# Swapping CDR residues in an Fv against a helix-hairpin-helix protein

Target, a helix-hairpin-helix domain-containing protein from the Rhizobium/Agrobacterium group: MHSRQPTKRSDLVIRSNLPGWLIKALRESGVKRLSRLQQMSDKEVLDLPGVGTRSLQIIRTALAPDQQMH

Starting Fv: VH: EVQLQQSGAELVRPGALVKLSCKASGFDSKTPYIHWVKQRPEQGLELIGWIDLEDGVTIYDPKFQDKASITADTSSNTAYLQLSSLTSEDTAVYYCARLSRFTNNYWGQGTTLTVSS VL: DIKMTQSPSSMSASLGESVTITCKASRDILNFLSWYQQKPWKSPKTLIYYASKLGDGVPSRFSGSGSGQDYSLTISSLESDDTATYYCLQQFGLSGTFGSGTKLELK

Predicted structure:
């Protein structure tokens, strides 16, 4: 293992750039990893308490093609 | 259903360190957070921070970041509040609570800490 | 950080009256506001959560209202047992902020 200066982002919801109110809603439903959140369908996300269409849009924007365009 | 039982009163000298405990029972698996709240004599309530009992993630109010350390023992469903470098400003009742945004909230009975020379 | 302005700081009222206590947040908190009652030397008791949801076993003469930045607790048909200090709490973000409290005394 090397101790290089990493630049990659954490998979933890608590360390994401999502708004704090949304981070708290996701964690209250047990969604604590971005990888899990990205695997969830739109229906599954909308079924979470405190998560509506605005929240879904924020999530999809935050996890969207910027990461895929590399 | 959720019950929060706190440790007994503490009388300590300035500069000491103290660790208060809060044991949860009847815990709801969907809201495993324990909050710590400070109330100085004849003063209001101040949120210190909270801990997620499932994964140990903690959030502190910035005012308490250098004073308080919140930990948990998941095997016993117990949260701890450690306070360091105690002064008379730390004399207070400390509550643990489960403060949910979408369901009912629960409060422990409080632990009185007296810092006296 | 979200500031909470609770008013009034204290009040006196007569049995049977209605009173209203207010909390104003420094930004929209999306109804993530709770109300608590605390009697001297006792733990706080939950009255209201999610701005308007009544806590278990709480009499319906307690009601919460408001949205955005402005929230109210109304206590109708005051009883002597309502002598207490009342606090709001916002939990919009990852942390939370209590209001400074309102002492209510019955005459």
């Amino acid at each position: 293992m090397h101790s290089r200066q990493p630049t990659k982002r954490s998979d933890l919801v608590i360390r994401s750039n999502l708004p704090g109110w949304l981070i708290k809603a996701l964690r209250e439903s047990g969604v604590k990893r971005l990888s899990r959140l990205q695997q969830m369908s739109d229906k599954e996300v909308l079924d979470l308490p405190g998560v509506g269409t605005r929240s879904l849009q924020i999530i999809r924007t935050a996890l969207a093609p910027d990461q895929q365009m590399h | 259903e959720v019950q929060l039982q706190q440790s007994g009163a503490e009388l300590v000298r300035p500069g000491a360190l103290v660790k208060l405990s809060c044991k949860a029972s009847g815990f709801d698996s969907k809201t495993p957070y324990i909050h710590w709240v400070k109330q100085r004599p004849e003063q209001g309530l101040e949120l210190i921070g909270w801990i997620d009992l499932e994964d140990g993630v903690t959030i502190y109010d910035p005012k308490f970041q250098d004073k308080a350390s919140i930990t948990a023992d998941t095997s016993s469903n117990t949260a701890y509040l450690q306070l360091s470098s105690l002064t008379s400003e730390d004399t207070a009742v400390y509550y643990c609570a489960r403060l949910s945004r979408f369901t009912n909230n629960y409060w422990g009975q409080g632990t009185t800490l007296t810092v006296s020379s | 950080d979200i500031k909470m302005t609770q008013s009034p700081s204290s009040m006196s009222a007569s049995l049977g009256e209605s009173v209203t206590i207010t909390c104003k947040a420094s930004r929209d908190i999306l109804n993530f506001l709770s109300w608590y009652q605390q009697k001297p030397w006792k733990s706080p008791k939950t009255l209201i959560y999610y701005a308007s949801k009544l806590g278990d076993g709480v009499p319906s003469r307690f009601s919460g209202s408001g949205s955005g930045q402005d929230y109210s607790l109304t206590i109708s048909s005051l009883e002597s047992d309502d002598t207490a200090t009342y606090y709001c709490l916002q939990q919009f973000g990852l942390s939370g902020t209590f209001g400074s409290g309102t002492k209510l005394e019955l005459k």

The site centers on the target's helical residues Ile14, Gly20, Trp21, Ile23, Lys24, Ala25, Arg27, Glu28 and Ser29, bordered by loop residues Gly30, Lys32, Pro49 and Gly50. Antibody residues always carry VH or VL, and numbering is sequential along each chain. Nothing here is measured: all structures and binding effects are model predictions. Each mutant is compared with the baseline, the best design so far.

## VH D55E, VH F102T and VL L94Y

This mutant is expected to be a much weaker binder. In the baseline, VH Asp55 forms a salt bridge with Arg27, VH Phe102 rests on Glu28 and Gly50, and VL Leu94 covers Ile14, Gly20 and Ile23. The mutant cannot be placed reliably, and no swap can be blamed individually.

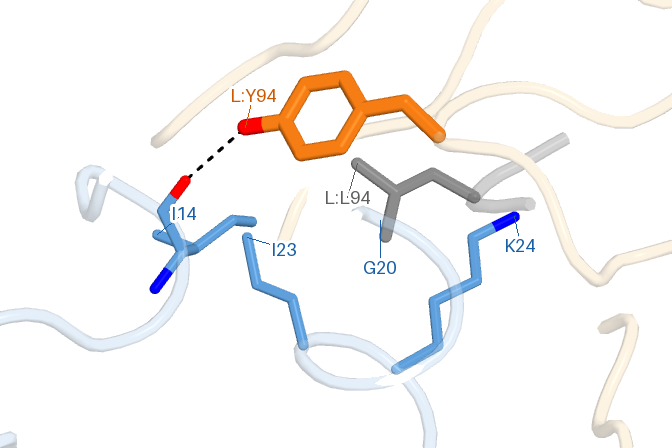
VL L94Y beside Ile14, Gly20, Ile23 and Lys24, with the old side chain gray, the new one orange and target residues blue. These views use one predicted model apiece and draw its polar contacts as dashes; the text goes by what most predictions agree on, which may be fewer bonds.

## VL Q91G

Predicted binding is essentially unchanged, so the baseline stays. VL Gln91 hydrogen-bonds to Lys24; glycine does so through its backbone, joined by VL Gly93. The main chain seems able to satisfy this lysine without the glutamine side chain.

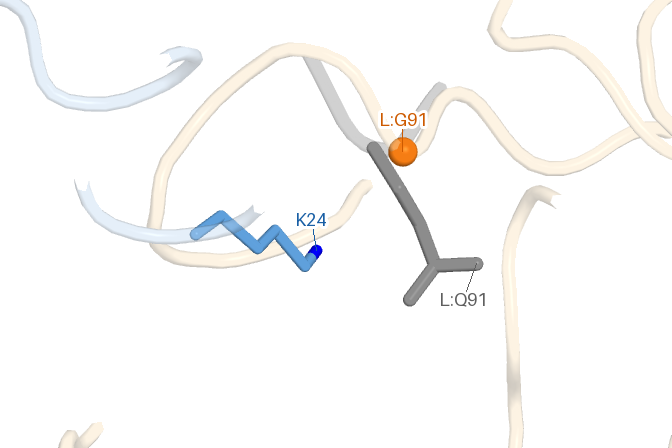
VL Q91G beside Lys24.

## VH V57D, VH F102T and VL F92L

Together these are predicted to diminish binding sharply. VH Val57 lies against Ile14 and Arg27, VH Phe102 against Glu28 and Gly50, and VL Phe92 against Trp21. Adding a charge beside Ile14 while removing both rings plausibly spoils the packing, but there is no dependable pose to check.

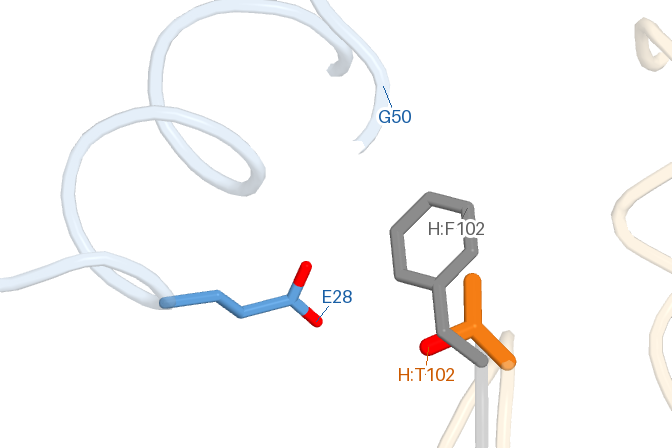
VH F102T overlaid on the baseline pose, with Glu28 and Gly50.

## VH D55Y, VH R101K and VL F92Y

The combination is predicted to weaken binding. Tyrosine cannot reproduce the VH Asp55 salt bridge to Arg27. The other swaps are milder, shortening the cation that pairs with Glu28 and adding a hydroxyl to the ring on Trp21. The mutant's placement is uncertain, and so is the cause.

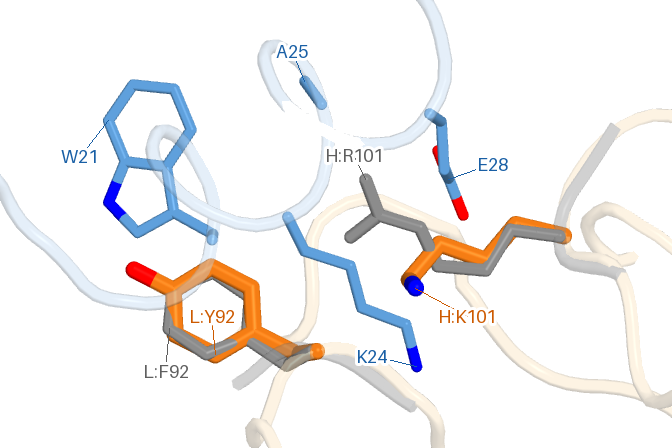
VH R101K and VL F92Y overlaid on the baseline pose, with Trp21, Lys24, Ala25 and Glu28.

## VH D52Y, VH F102R and VL G93Q

A far weaker binder is expected. VH Asp52 loses the charge that pairs with Arg27 and Lys32, VH Phe102 loses its ring, and VL Gly93, which only grazes Gly20, Trp21 and Lys24, gains bulk. No trustworthy pose emerges to separate these effects.

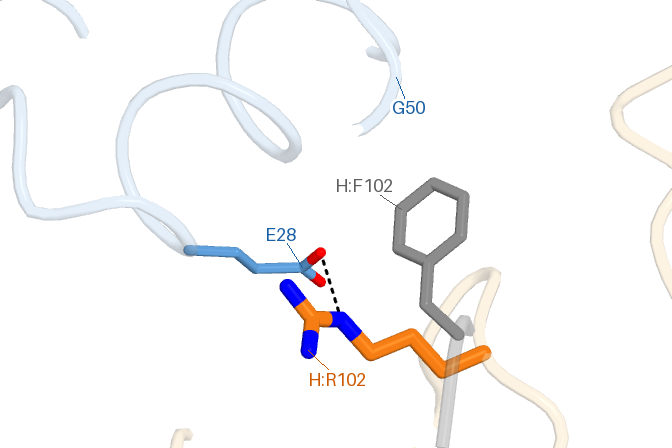
VH F102R beside Glu28 and Gly50.

## VH Y33T

This swap is predicted to strengthen binding and enters the baseline. VH Tyr33 presses against Arg27 and Glu28, whereas threonine makes no consistent target contact. Contacts alone don't explain the gain; perhaps the ring crowds these charged residues.

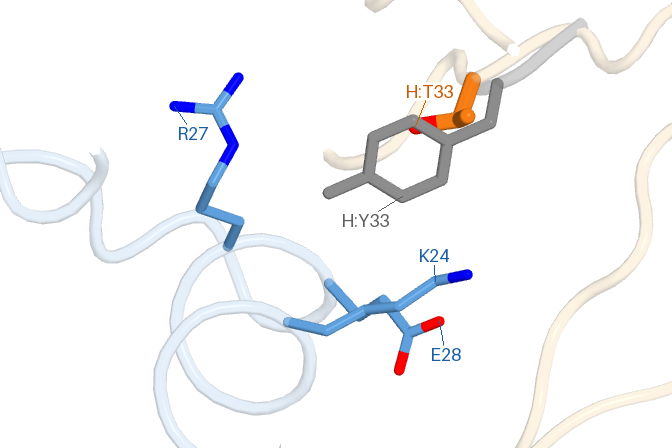
VH Y33T beside Lys24, Arg27 and Glu28.

## VH E54D

Predicted binding holds steady, and VH Glu54 stays. Both acids form a salt bridge with Lys32, whose flexible side chain can presumably reach either length.

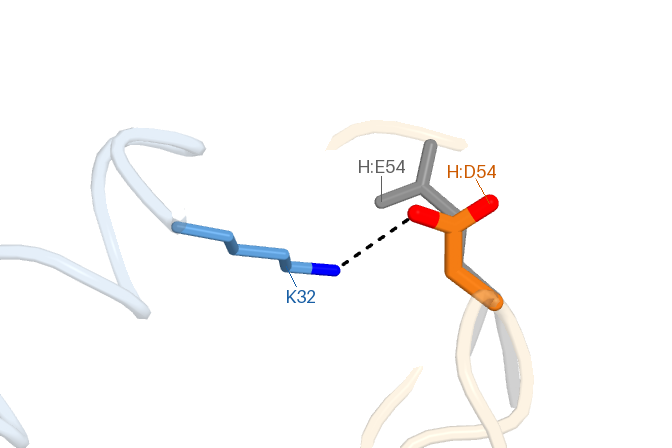
VH E54D beside Lys32.

## VH D55L, VH F102Y and VL L30T

These swaps are predicted to weaken binding greatly. They remove the VH Asp55 charge facing Arg27, add a hydroxyl where VH Phe102 now meets Ala25, Glu28, Pro49 and Gly50, and shrink VL Leu30 against Trp21. The model cannot settle on a pose, and any of them could be responsible.

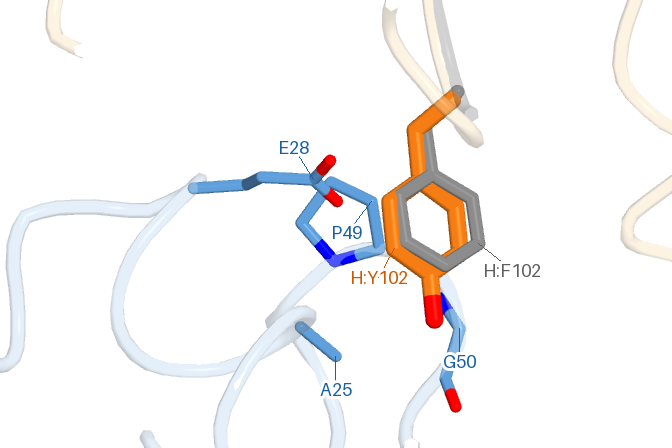
VH F102Y overlaid on the baseline pose, with Ala25, Glu28, Pro49 and Gly50.

## VH R101L

The leucine mutant is expected to be a stronger binder and becomes the baseline. VH Arg101 forms a salt bridge with Glu28 and a hydrogen bond to the Trp21 backbone. Leucine gives up both but still packs against Trp21 and Lys24.

Meanwhile, VH Ser100 hydrogen-bonds to Glu28, VH Trp50 meets Lys24, and the VL Gln91 backbone bonds to Lys24, although VL Leu94 leaves Ile14. A compact nonpolar group may fit here better than a charge that is costly to strip of water.

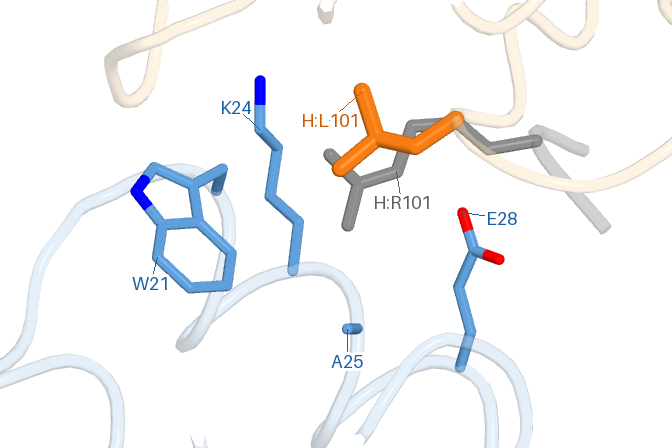
VH R101L beside Trp21, Lys24, Ala25 and Glu28.

## VL G93S

No real change in binding is predicted, so the swap is dropped. Serine keeps the backbone hydrogen bond to Lys24, which needs no particular side chain. VL Leu94 also comes to rest on Lys24, without evident benefit.

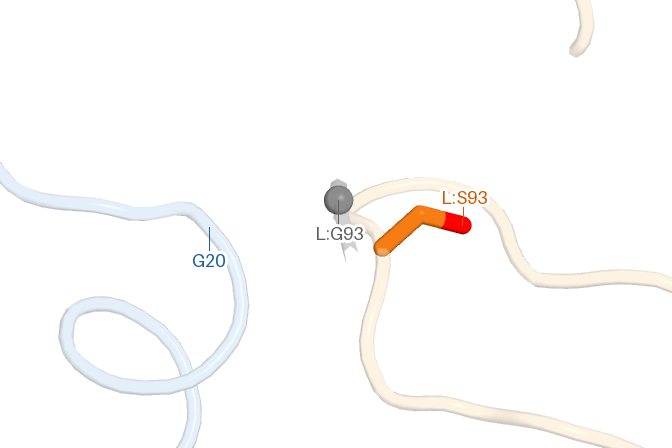
VL G93S beside Gly20.

## VL F32V, VL Q91D and VL L94A

This mutant is predicted to diminish binding severely. VL Val32 still touches Trp21, and VL Asp91 adds a salt bridge and packing with Lys24. VL Ala94 bonds to Lys24 through its backbone but loses leucine's cover over Gly20 and Ile23. Lost nonpolar surface may outweigh the new ion pair, though the swaps aren't tested separately.

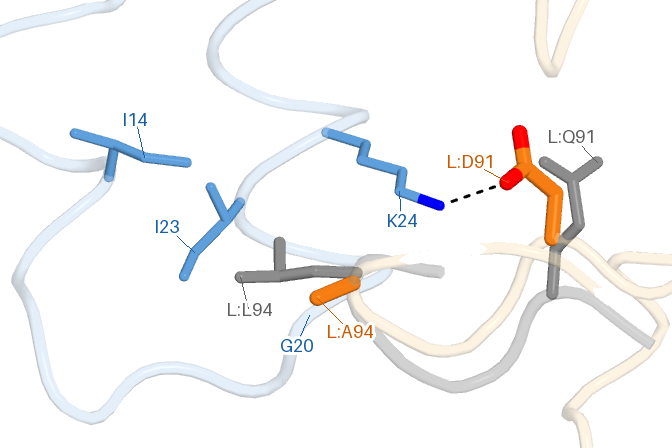
VL L94A and VL Q91D beside Ile14, Gly20, Ile23 and Lys24.

## VH D28T, VL F32L and VL G93T

These are predicted to boost binding, and all three join the baseline. VH position 28 has no lasting target contact either way. VL Leu32 retains the packing on Trp21, and VL Thr93 the backbone bond to Lys24.

Nearby, VH Leu101 reaches Ala25 and VL Leu94 adds packing and a backbone bond with Lys24, while VH Ser100 releases Glu28. This suggests a snugger fit on the helix, but the credit belongs to the set.

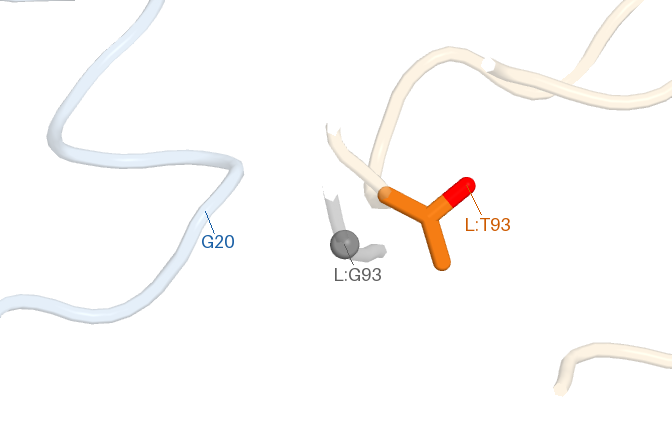
VL G93T beside Gly20.

## VL L94I

Binding is predicted to be about the same, and leucine stays. Both isomers cover Gly20, Ile23 and Lys24 and make the backbone bond to Lys24, so the branch point seems unimportant.

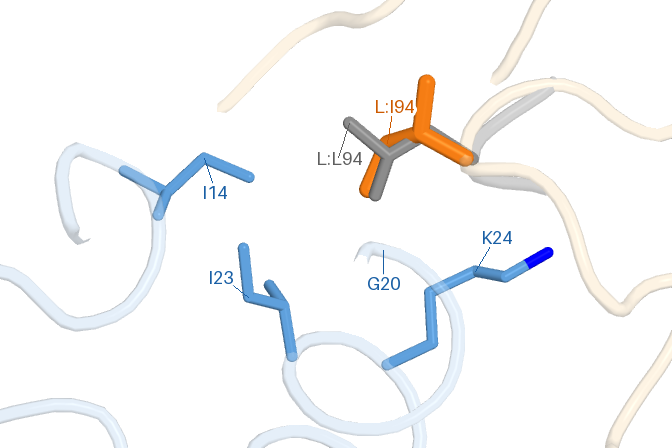
VL L94I beside Ile14, Gly20, Ile23 and Lys24.

## VL F92Y

The tyrosine mutant is expected to bind much like the baseline and isn't kept. Either ring packs against Trp21, with the same hydrogen bond between backbones. The hydroxyl finds no target partner.

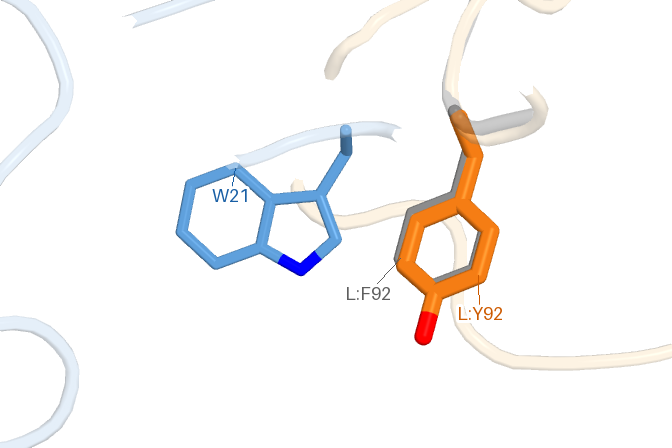
VL F92Y beside Trp21.

## VH D52S, VH S100P and VL F92L

A weaker binder is expected here. VH Ser52 merely brushes Arg27, forfeiting the salt bridges to Arg27 and Lys32. VH Pro100 stays as marginal to Glu28 as serine, and VL Leu92 preserves the Trp21 contacts. Elsewhere, VH Thr31 bonds to the Arg27 backbone and VL Leu94 slips off Ile23. The missing acid is the likeliest cause, though it isn't isolated.

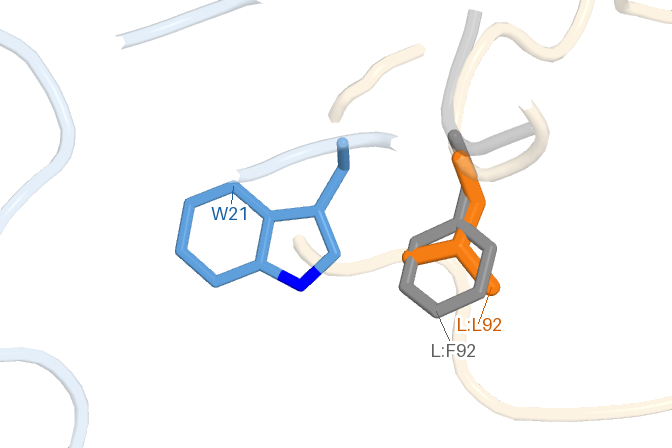
VL F92L beside Trp21.

## VH T103E

The predicted effect on binding is negligible, so the baseline stands. Threonine and glutamate both only skim Glu28, probably too loosely for charge to matter. VH Ser100 regains its hydrogen bond to Glu28 to no apparent advantage.

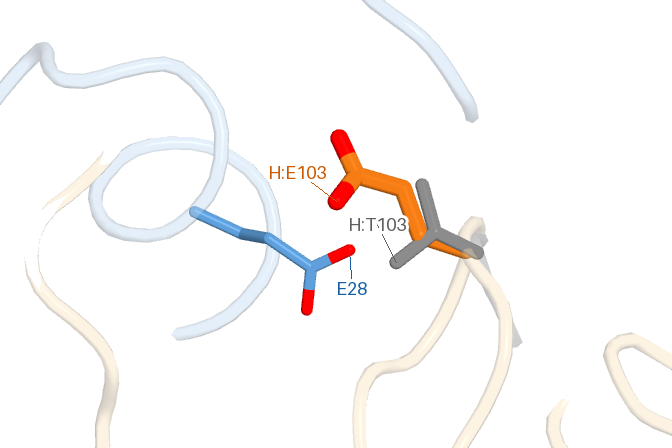
VH T103E beside Glu28.

## VH D52M, VL L32K and VL T93F

This trio is predicted to weaken binding drastically. It neutralizes the acid facing Arg27 and Lys32, puts a charge against Trp21, and adds a bulky ring where the backbone holds Lys24. Each could hurt, but the pose is too uncertain to say which does.

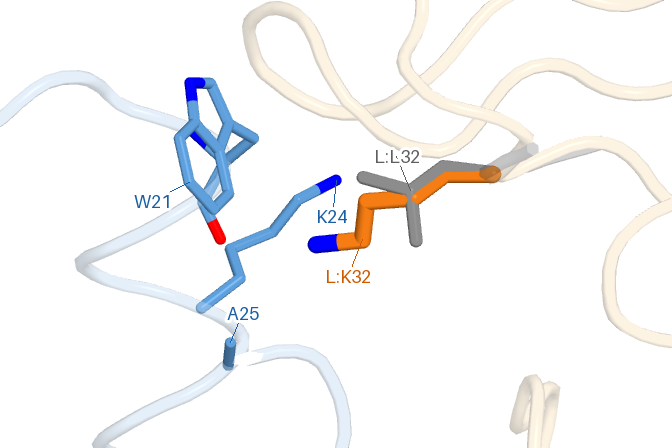
VL L32K overlaid on the baseline pose, with Trp21, Lys24 and Ala25.

## VH D52Q

This single swap is predicted to diminish binding greatly. Glutamine touches and hydrogen-bonds to Arg27 but cannot replace aspartate's salt bridges to Arg27 and Lys32. VH Leu101 and VH Phe102 also lose their backbone bonds to Glu28, and VH Phe102 leaves Ala25; a new bond from VH Thr33 to Glu28 doesn't compensate. The short acid appears to anchor the wider interface, consistent with every mutant that replaces it faring worse.

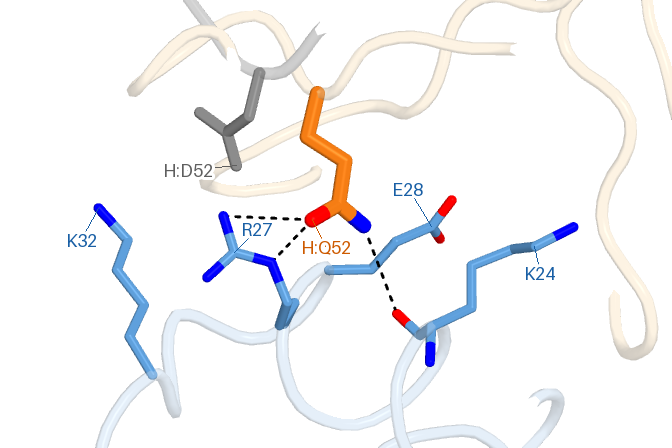
VH D52Q beside Lys24, Arg27, Glu28 and Lys32.

## The resulting design

The best design carries VH D28T, Y33T and R101L with VL F32L and G93T. It has a confidently modelled interface and is expected to be a much stronger binder than the starting Fv.

Final Fv: VH: EVQLQQSGAELVRPGALVKLSCKASGFTSKTPTIHWVKQRPEQGLELIGWIDLEDGVTIYDPKFQDKASITADTSSNTAYLQLSSLTSEDTAVYYCARLSLFTNNYWGQGTTLTVSS VL: DIKMTQSPSSMSASLGESVTITCKASRDILNLLSWYQQKPWKSPKTLIYYASKLGDGVPSRFSGSGSGQDYSLTISSLESDDTATYYCLQQFTLSGTFGSGTKLELK

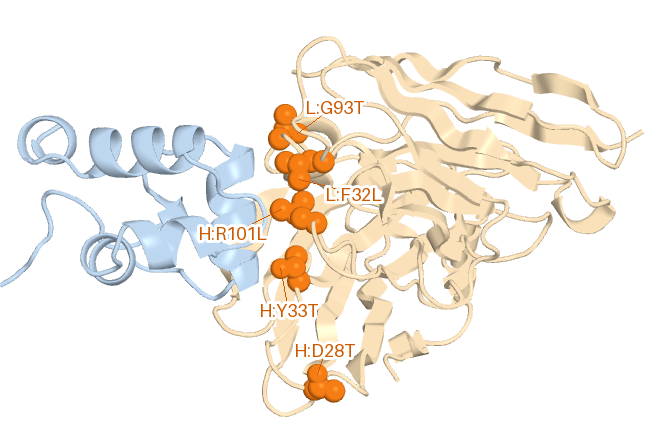
The whole final complex, with the target pale blue, the Fv pale orange and side chains that differ from the start as orange spheres.

## What this target wants

The predictions favor an acidic CDR-H2 facing Arg27 and Lys32. VH Asp52 has the clearest support, VH position 54 accepts either acid, and VH Asp55 looks worth keeping, although it is only changed in combinations.

Along the helix, they favor nonpolar packing: VH Leu101 on Lys24 and Ala25, VL Leu30, VL Leu32 and a phenylalanine or tyrosine at VL 92 around Trp21, and leucine or isoleucine at VL 94 over Gly20 and Ile23. VH Val57 covers Ile14, and VH Phe102 spans Ala25, Pro49 and Gly50; both are replaced only within combinations, all unfavorable. Backbone groups provide the hydrogen bonds, from CDR-L3 to Lys24 and from CDR-H3 to Glu28.

The predictions argue against neutralizing VH Asp52, against tyrosine rather than the smaller threonine at VH 33, and against choosing a residue just for a salt bridge: leucine outperforms arginine at VH 101 without one.